# Shaping a minibinder for a CBS domain-containing protein

A glutamate sits beside a stretch of leucine, isoleucine and phenylalanine side chains on a largely helical face of the target, a CBS domain-containing protein from a Caldilineaceae bacterium.

Target sequence: MLVKEYMTSPAATISSKIGIQAGLKMMKEGKFRRLPVVDDRGKLVGIVSERDLLHASPSQATSLSIWELNYLLSKVQIAEIMTKNVMVARPEASLESAASVMLDNKIGGLPVVDADNKVIGIITESDIFKAFLGRHKTRSDMDVFMVKQ

Starting 80-residue binder: SSNEEIWSELVELYKEVKKLGDPEGSLLVIVLMIKVQDGDGDDESNRIMLELLDILKEMFKDDPEIQRILNRLIRLVRSR

Predicted starting complex, target first:
Amino acid sequence: MLVKEYMTSPAATISSKIGIQAGLKMMKEGKFRRLPVVDDRGKLVGIVSERDLLHASPSQATSLSIWELNYLLSKVQIAEIMTKNVMVARPEASLESAASVMLDNKIGGLPVVDADNKVIGIITESDIFKAFLGRHKTRSDMDVFMVKQ
Amino acid sequence: SSNEEIWSELVELYKEVKKLGDPEGSLLVIVLMIKVQDGDGDDESNRIMLELLDILKEMFKDDPEIQRILNRLIRLVRSR
Repeated sequence: MLVKEYMTSPAATISSKIGIQAGLKMMKEGKFRRLPVVDDRGKLVGIVSERDLLHASPSQATSLSIWELNYLLSKVQIAEIMTKNVMVARPEASLESAASVMLDNKIGGLPVVDADNKVIGIITESDIFKAFLGRHKTRSDMDVFMVKQ
Repeated sequence: SSNEEIWSELVELYKEVKKLGDPEGSLLVIVLMIKVQDGDGDDESNRIMLELLDILKEMFKDDPEIQRILNRLIRLVRSR
């Protein structure tokens, strides 16, 4: 059982070059708590949460006008505040190895990247659960049908 | 706590399933362990865990030791 067989593809991602306010709007509208951050070539460069964007307000903003503050926030990019150390899965990795990484690091999902470090999907515990539930419910239905006959 | 008992039984279950070299079974046990780490014990989480445990009971229906562990796990989850 391989990651690529059960991952969600395409993955939702966010550009490293988007300003913090535009990024926050995108995450709120899409109801994303956390997204892989990609460069212009689709390569993984980080991860960001909605909380990260909310906390990125300038601490020294009290001396600025509202217009100056909005301008400065529009110029601060996600690349400047993102977490750069991101755990990933390979599409050819076993589901067991990906699940073990999630367990060991107390995380619910991994970006899936190809050999060029491009984000091609995401694999989560929910993806694994749903795949198994569907697969084994189909077997169970066949077993029950055969017993009745 | 009941979560600690469930975790201890899941570790034992993983060891027994791993001995059989069943990668699908091993993966399901890891998913159960992740669910316990989330730790909320609500009715929906318990229902999902019971469905996974039922799948494991069918997969390993010929293994008495695994069946005993699974029966203890089901009892512990239902009492949570």

All structures and binding effects described here came from computer prediction, not laboratory measurement. Each design mutated the parent, meaning the best binder up to that point.

## 1. E24M + M33Y

Both positions lay on binder helix 2, with contacts unknown because the starting design could not be placed reliably on the target. The predicted call was worse binding. The variant was equally hard to place, so neither mutation could be singled out.

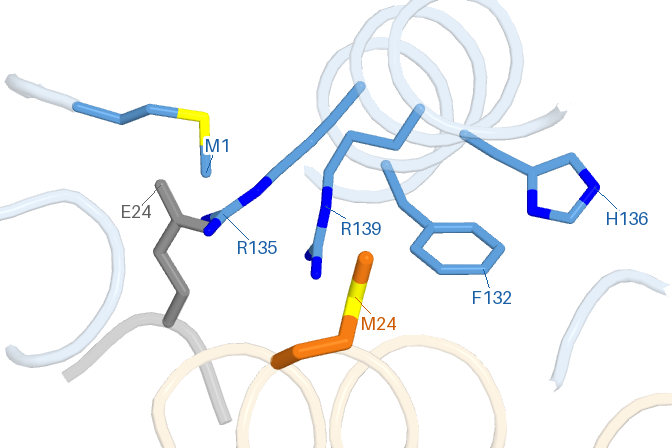
E24M near target M1, F132 and R135, with the old side chain gray, the new one orange and target residues blue. In every panel, a dashed line is a polar contact in that particular model; some don't hold up in repeat predictions, and the text doesn't count them.

## 2. Y14L

Binder Y14, on helix 1, had no established partners. In terms of predicted binding, Y14L was neither a gain nor a loss. The smaller side chain left the binding position unresolved.

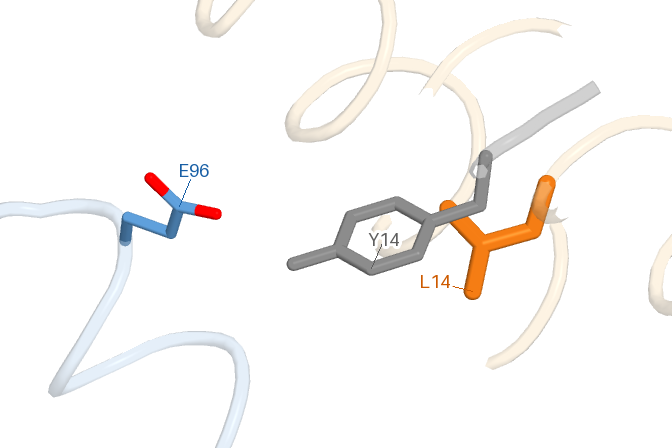
Y14L near target E96.

## 3. I34A

The contacts of binder I34, on helix 2, were also unknown. With I34A present, the binder's hold was predicted to loosen. Alanine offers less nonpolar surface, but without a dependable model of the complex, that explanation remained a guess.

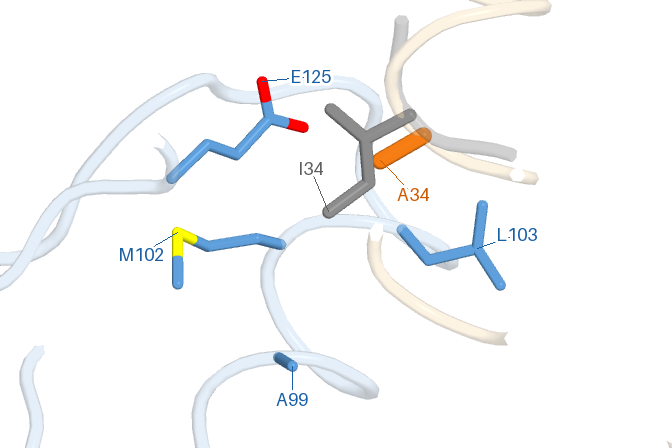
I34A near target A99, M102, L103 and E125.

## 4. L27V

Binder L27 was another helix 2 residue without assignable contacts. The computed effect of L27V was strongly favorable, and this design became the parent. The binder now settled on the target, with V27 against target M1, L95 and E96. The shorter side chain probably let the helix seat where leucine was too bulky.

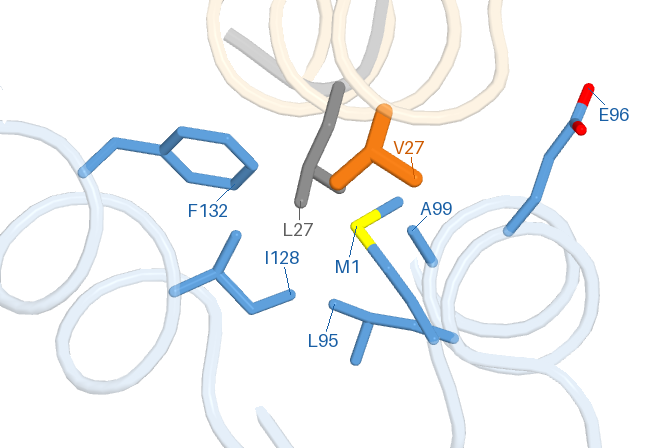
L27V near target M1, L95, E96 and I128.

## 5. L52V

From helix 3, binder L52 rested on target F129 and L133. The prediction for L52V was weaker binding. Valine kept F129 but lost L133, suggesting that this position needed leucine's reach.

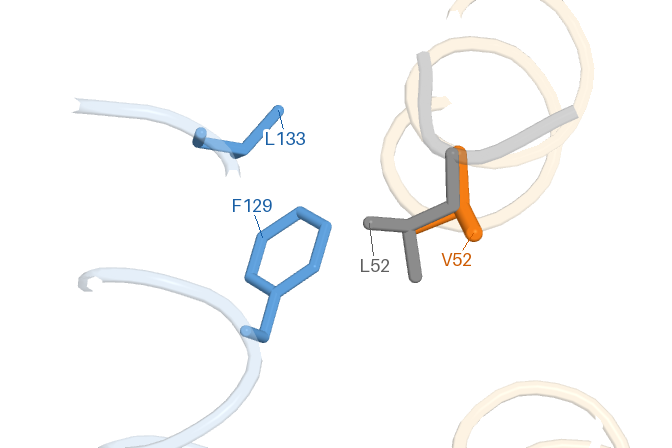
L52V near target F129 and L133.

## 6. I34R + E65R

Binder I34 lay against target L103 and E125, while binder E65, on helix 4, had no lasting contact. For predicted binding, the pair improved on the parent, and both mutations were carried forward.

R34 lay along target M102, L103, K106 and I107, formed a salt bridge with E125 and hydrogen-bonded to the I107 backbone. Binder P23 also replaced V27 against target M1. Since R65 stayed clear of the target, R34 was the likelier contributor, though this design could not separate them.

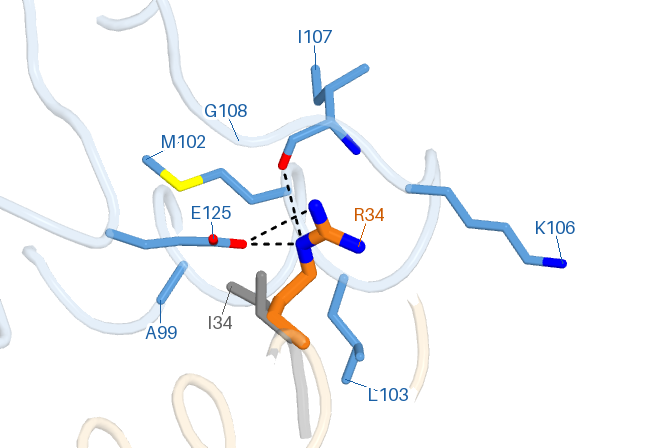
I34R near target M102, L103, K106, I107 and E125.

## 7. R34M + Q37R

Binder R34 bonded to target E125 and I107. One turn along, binder Q37 touched target K106 and hydrogen-bonded to the L103 backbone. With both mutated, the modelled grip loosened sharply.

M34 still touched target M102, L103 and E125 but lost the salt bridge and backbone bond. R37 added a bond to the M102 backbone, yet brought positive charge beside K106. Either mutation could have contributed.

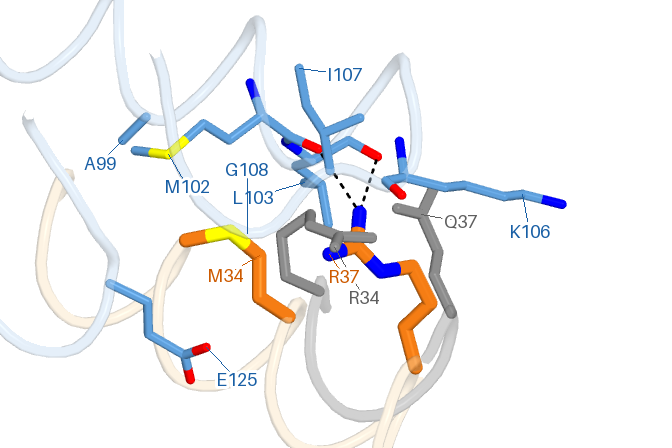
R34M + Q37R near target M102, L103, K106, I107 and E125.

## 8. V27L + Q37I

Binder V27 nestled against target L95, E96 and I128, while binder Q37 met target L103 and K106. The expected effect on binding was strongly unfavorable. The complex could no longer be modelled with confidence. Leucine may have crowded its site, and isoleucine's side chain cannot hydrogen-bond, but their shares were unclear.

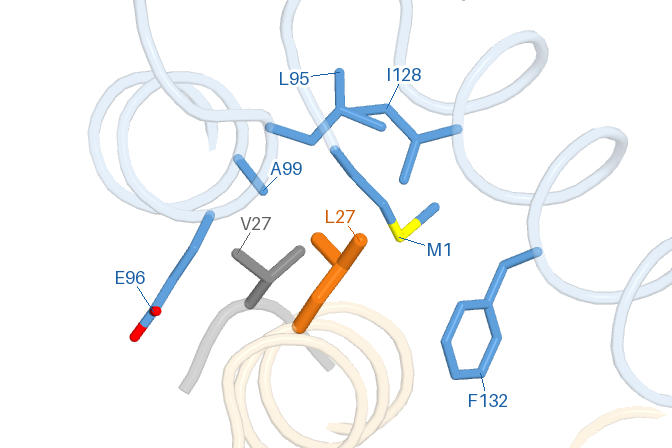
V27L near target L95, E96 and I128.

## 9. E24M

Binder E24 touched target M1 and F132 and formed a salt bridge with R135. The call on E24M was much weaker predicted binding. Methionine kept M1 and F132 but lost the salt bridge, while binder P23 and V31 came away from target M1 and I128, respectively. The charge pair probably secured this end of helix 2.

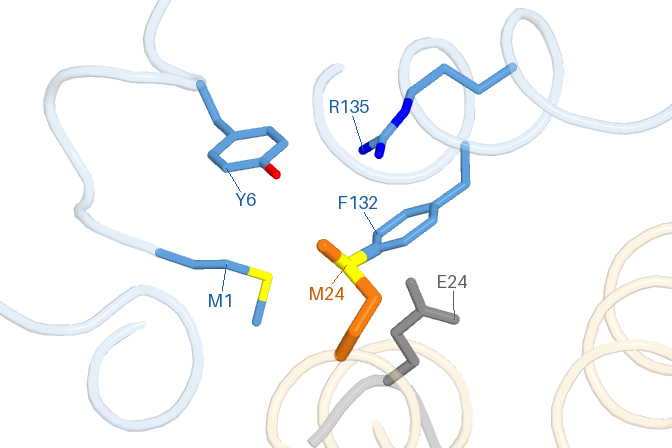
E24M near target M1, F132 and R135.

## 10. L28Y

Binder L28, on helix 2, leaned on target F132. In computed binding, L28Y was a large step backward. No reliable placement survived, perhaps because the rigid ring and its hydroxyl could not fit beside F132.

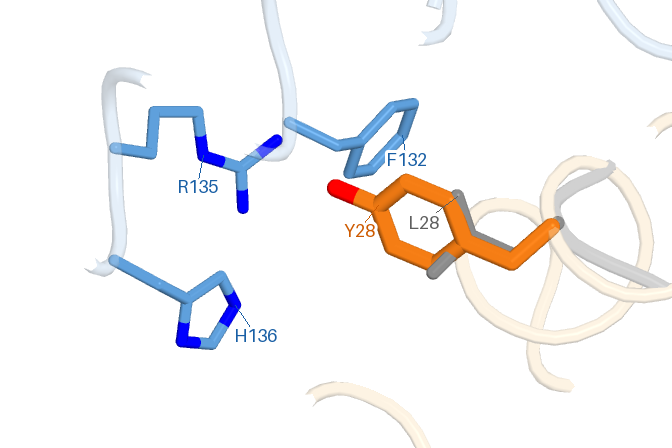
L28Y, laid onto the parent's pose, near target F132, R135 and H136.

## 11. M59I

Binder M59, on helix 3, only grazed target H136. With M59I, the predicted hold stayed about the same. Isoleucine met H136 more fully, and binder E24 gained a hydrogen bond to that histidine, but neither brought a clear benefit. M59 was kept.

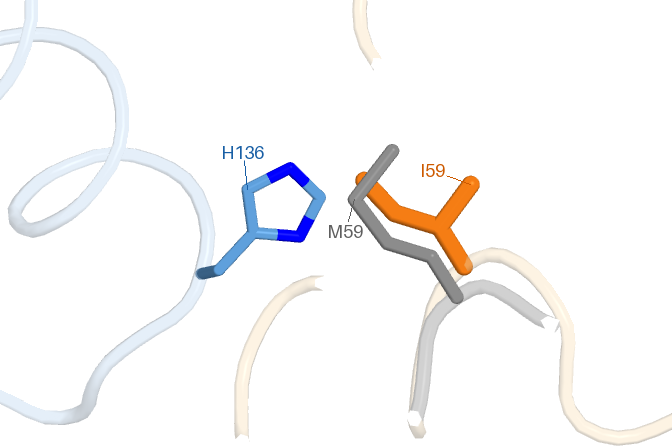
M59I near target H136.

## 12. R34F

Binder R34 spanned target M102, L103, K106, I107 and E125. The modelled effect of R34F was unfavorable for binding. The ring touched target A99, M102, L103 and E125 but made neither the salt bridge nor the backbone bond. This single mutation suggested that nonpolar bulk could not replace arginine's polar tip.

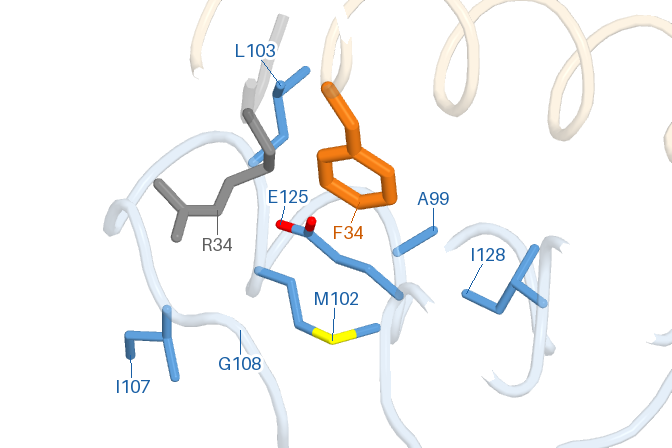
R34F near target A99, M102, L103, I107 and E125.

## 13. E51D

Binder E51, on helix 3, lay against target L133. The prediction for E51D was no real difference. Aspartate preserved both the charge and the contact, so length seemed to matter little here, and the parent stood.

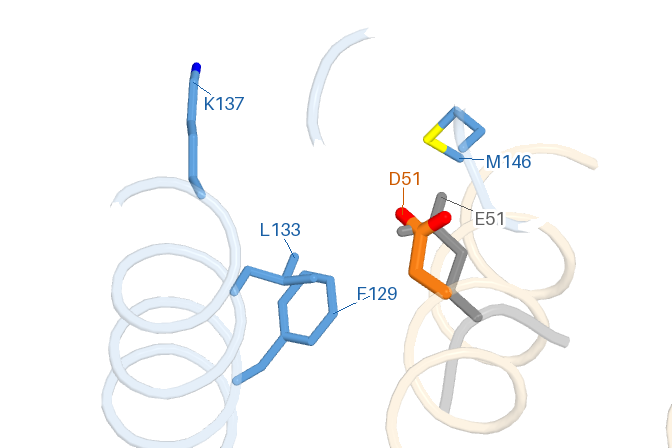
E51D near target F129 and L133.

## 14. E24Y + I48V

Binder E24 paired with target R135, and binder I48, on helix 3, touched target F129. In terms of predicted binding, the design fell far behind the parent.

Y24 kept target M1 and F132 and added F145, but lost the salt bridge. V48 still reached target F129, while binder E51 left target L133. The missing charge echoed design 9, although I48V may have added to the cost.

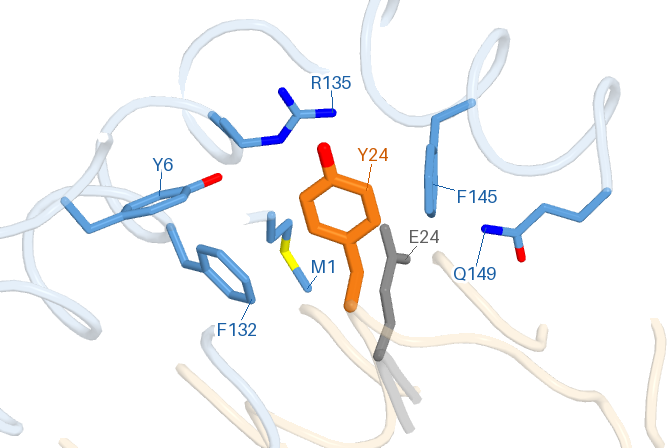
E24Y near target M1, F132, R135 and F145.

## 15. K18P

From helix 1, binder K18 formed a salt bridge with target E96. With K18P in place, binding was expected to hold roughly steady, and the parent was retained.

Proline made no lasting contact. Binder Y14 traded a hydrogen bond to target E96 for contact with L103, and binder L52 gained contact with target L133. Either these shifts compensated or the salt bridge contributed little.

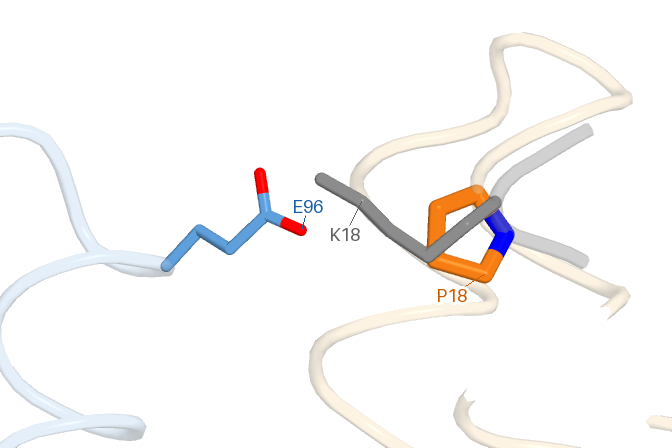
K18P near target E96.

## 16. V27L

Binder V27 sat against target L95, E96 and I128. On its own, V27L had a strongly unfavorable predicted effect. Leucine kept L95 and I128 and reached F132, but lost E96. Binder P23 and S26 also parted from target M1 and E96, respectively. As design 4 had suggested, the longer side chain probably kept the helix from seating closely.

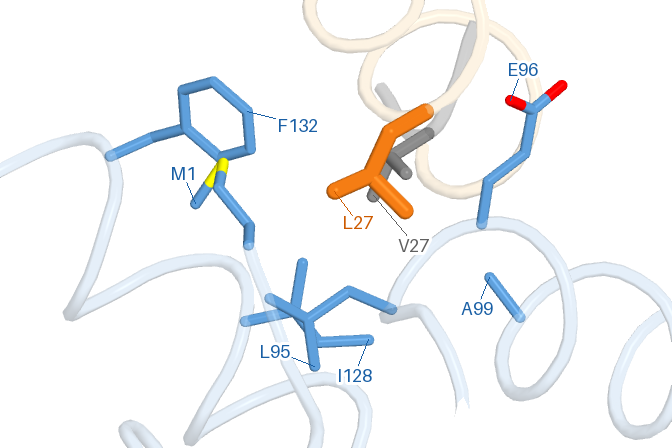
V27L near target L95, E96, I128 and F132.

## 17. V27L + R34I

Binder V27 occupied the spot by target L95 and E96, and binder R34 bonded to target E125 and I107. The computed verdict on restoring both starting residues was much worse binding.

L27 again lost target E96, and I34 touched only L103 and E125. A new salt bridge from binder K35 to target E125 evidently did not compensate. V27L had been very costly alone, so the share of R34I was uncertain.

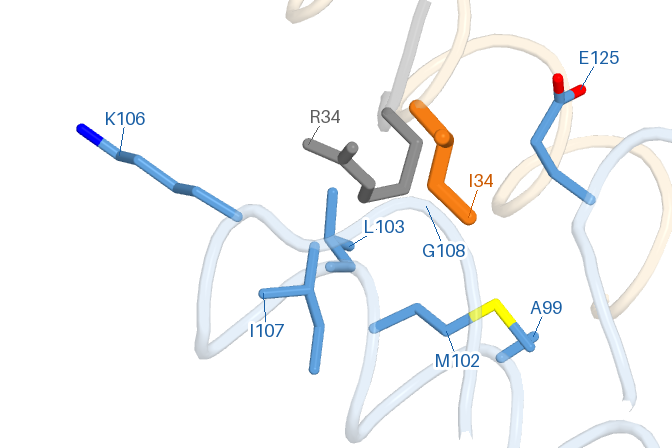
R34I near target L103, K106, I107 and E125.

## 18. D38Q

Binder D38, on helix 2, sat close to the like charge of target E125. For predicted binding, D38Q was a step back. Glutamine removed the apparent repulsion and hydrogen-bonded to E125, so the contacts did not explain the result.

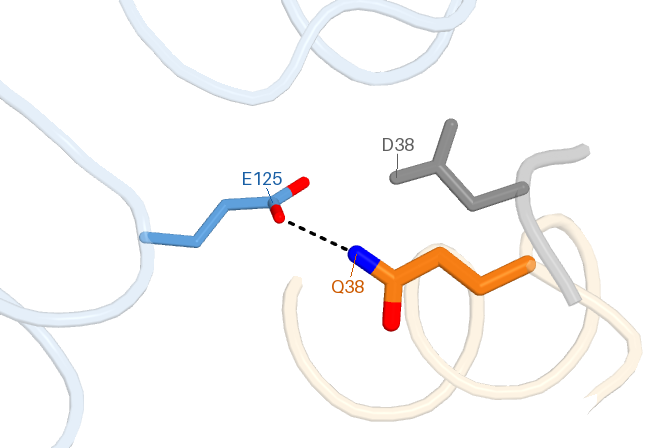
D38Q near target E125.

## 19. V31L

Binder V31, midway along helix 2, touched target I128. With V31L, the hold was predicted to tighten, and the mutation was kept.

Leucine reached target E125 and F129 as well as I128, probably filling space that valine had left open. Binder E24 gained a hydrogen bond to target H136, and binder M59 settled against that same histidine. Binder E51 moved from target L133 to F129, and binder P23 left target M1.

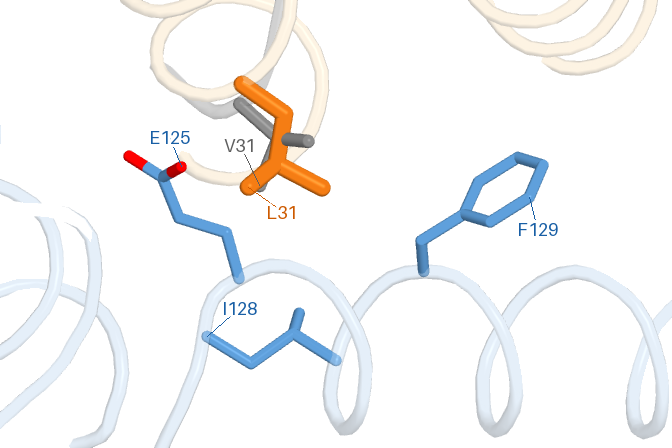
V31L near target E125, I128 and F129.

## What the predictions favor at this site

The best design carried L27V + V31L + I34R + E65R. It had a confidently modelled interface and far better predicted binding than the start.

Final sequence: SSNEEIWSELVELYKEVKKLGDPEGSVLVILLMRKVQDGDGDDESNRIMLELLDILKEMFKDDPRIQRILNRLIRLVRSR

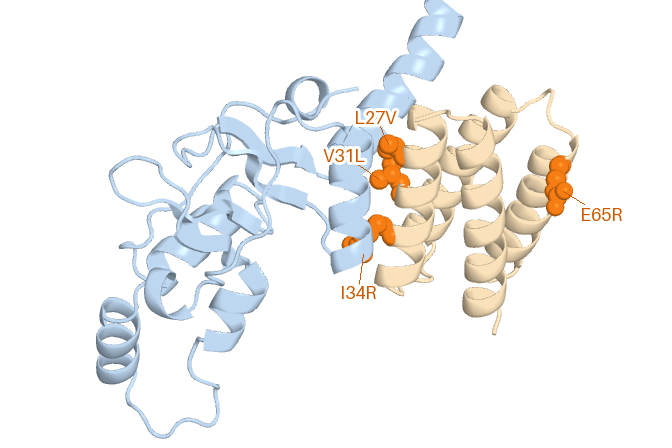
The final complex, with the target pale blue, the binder pale orange and side chains that differ from the start as orange spheres.

Binder helix 2 carried most of the interface. The predictions favored a compact valine at 27 against target L95 and E96, leucine at 28 beside F132, and leucine at 31 across I128 and F129. Binder I30 and M33 covered target L103, and helix 3 contributed leucine at 52 against target F129.

Polar anchors flanked this nonpolar middle. The models preferred glutamate at binder 24, paired with target R135, and arginine at binder 34, bonded to target E125 and the I107 backbone. Binder positions 18, 51 and 59 tolerated the substitutions tried.

The predictions argued against extra bulk at binder 27 or 28, a shorter side chain at 52, and nonpolar replacements at 24 or 34. They also favored keeping aspartate over glutamine at 38, despite the like charge of target E125 nearby.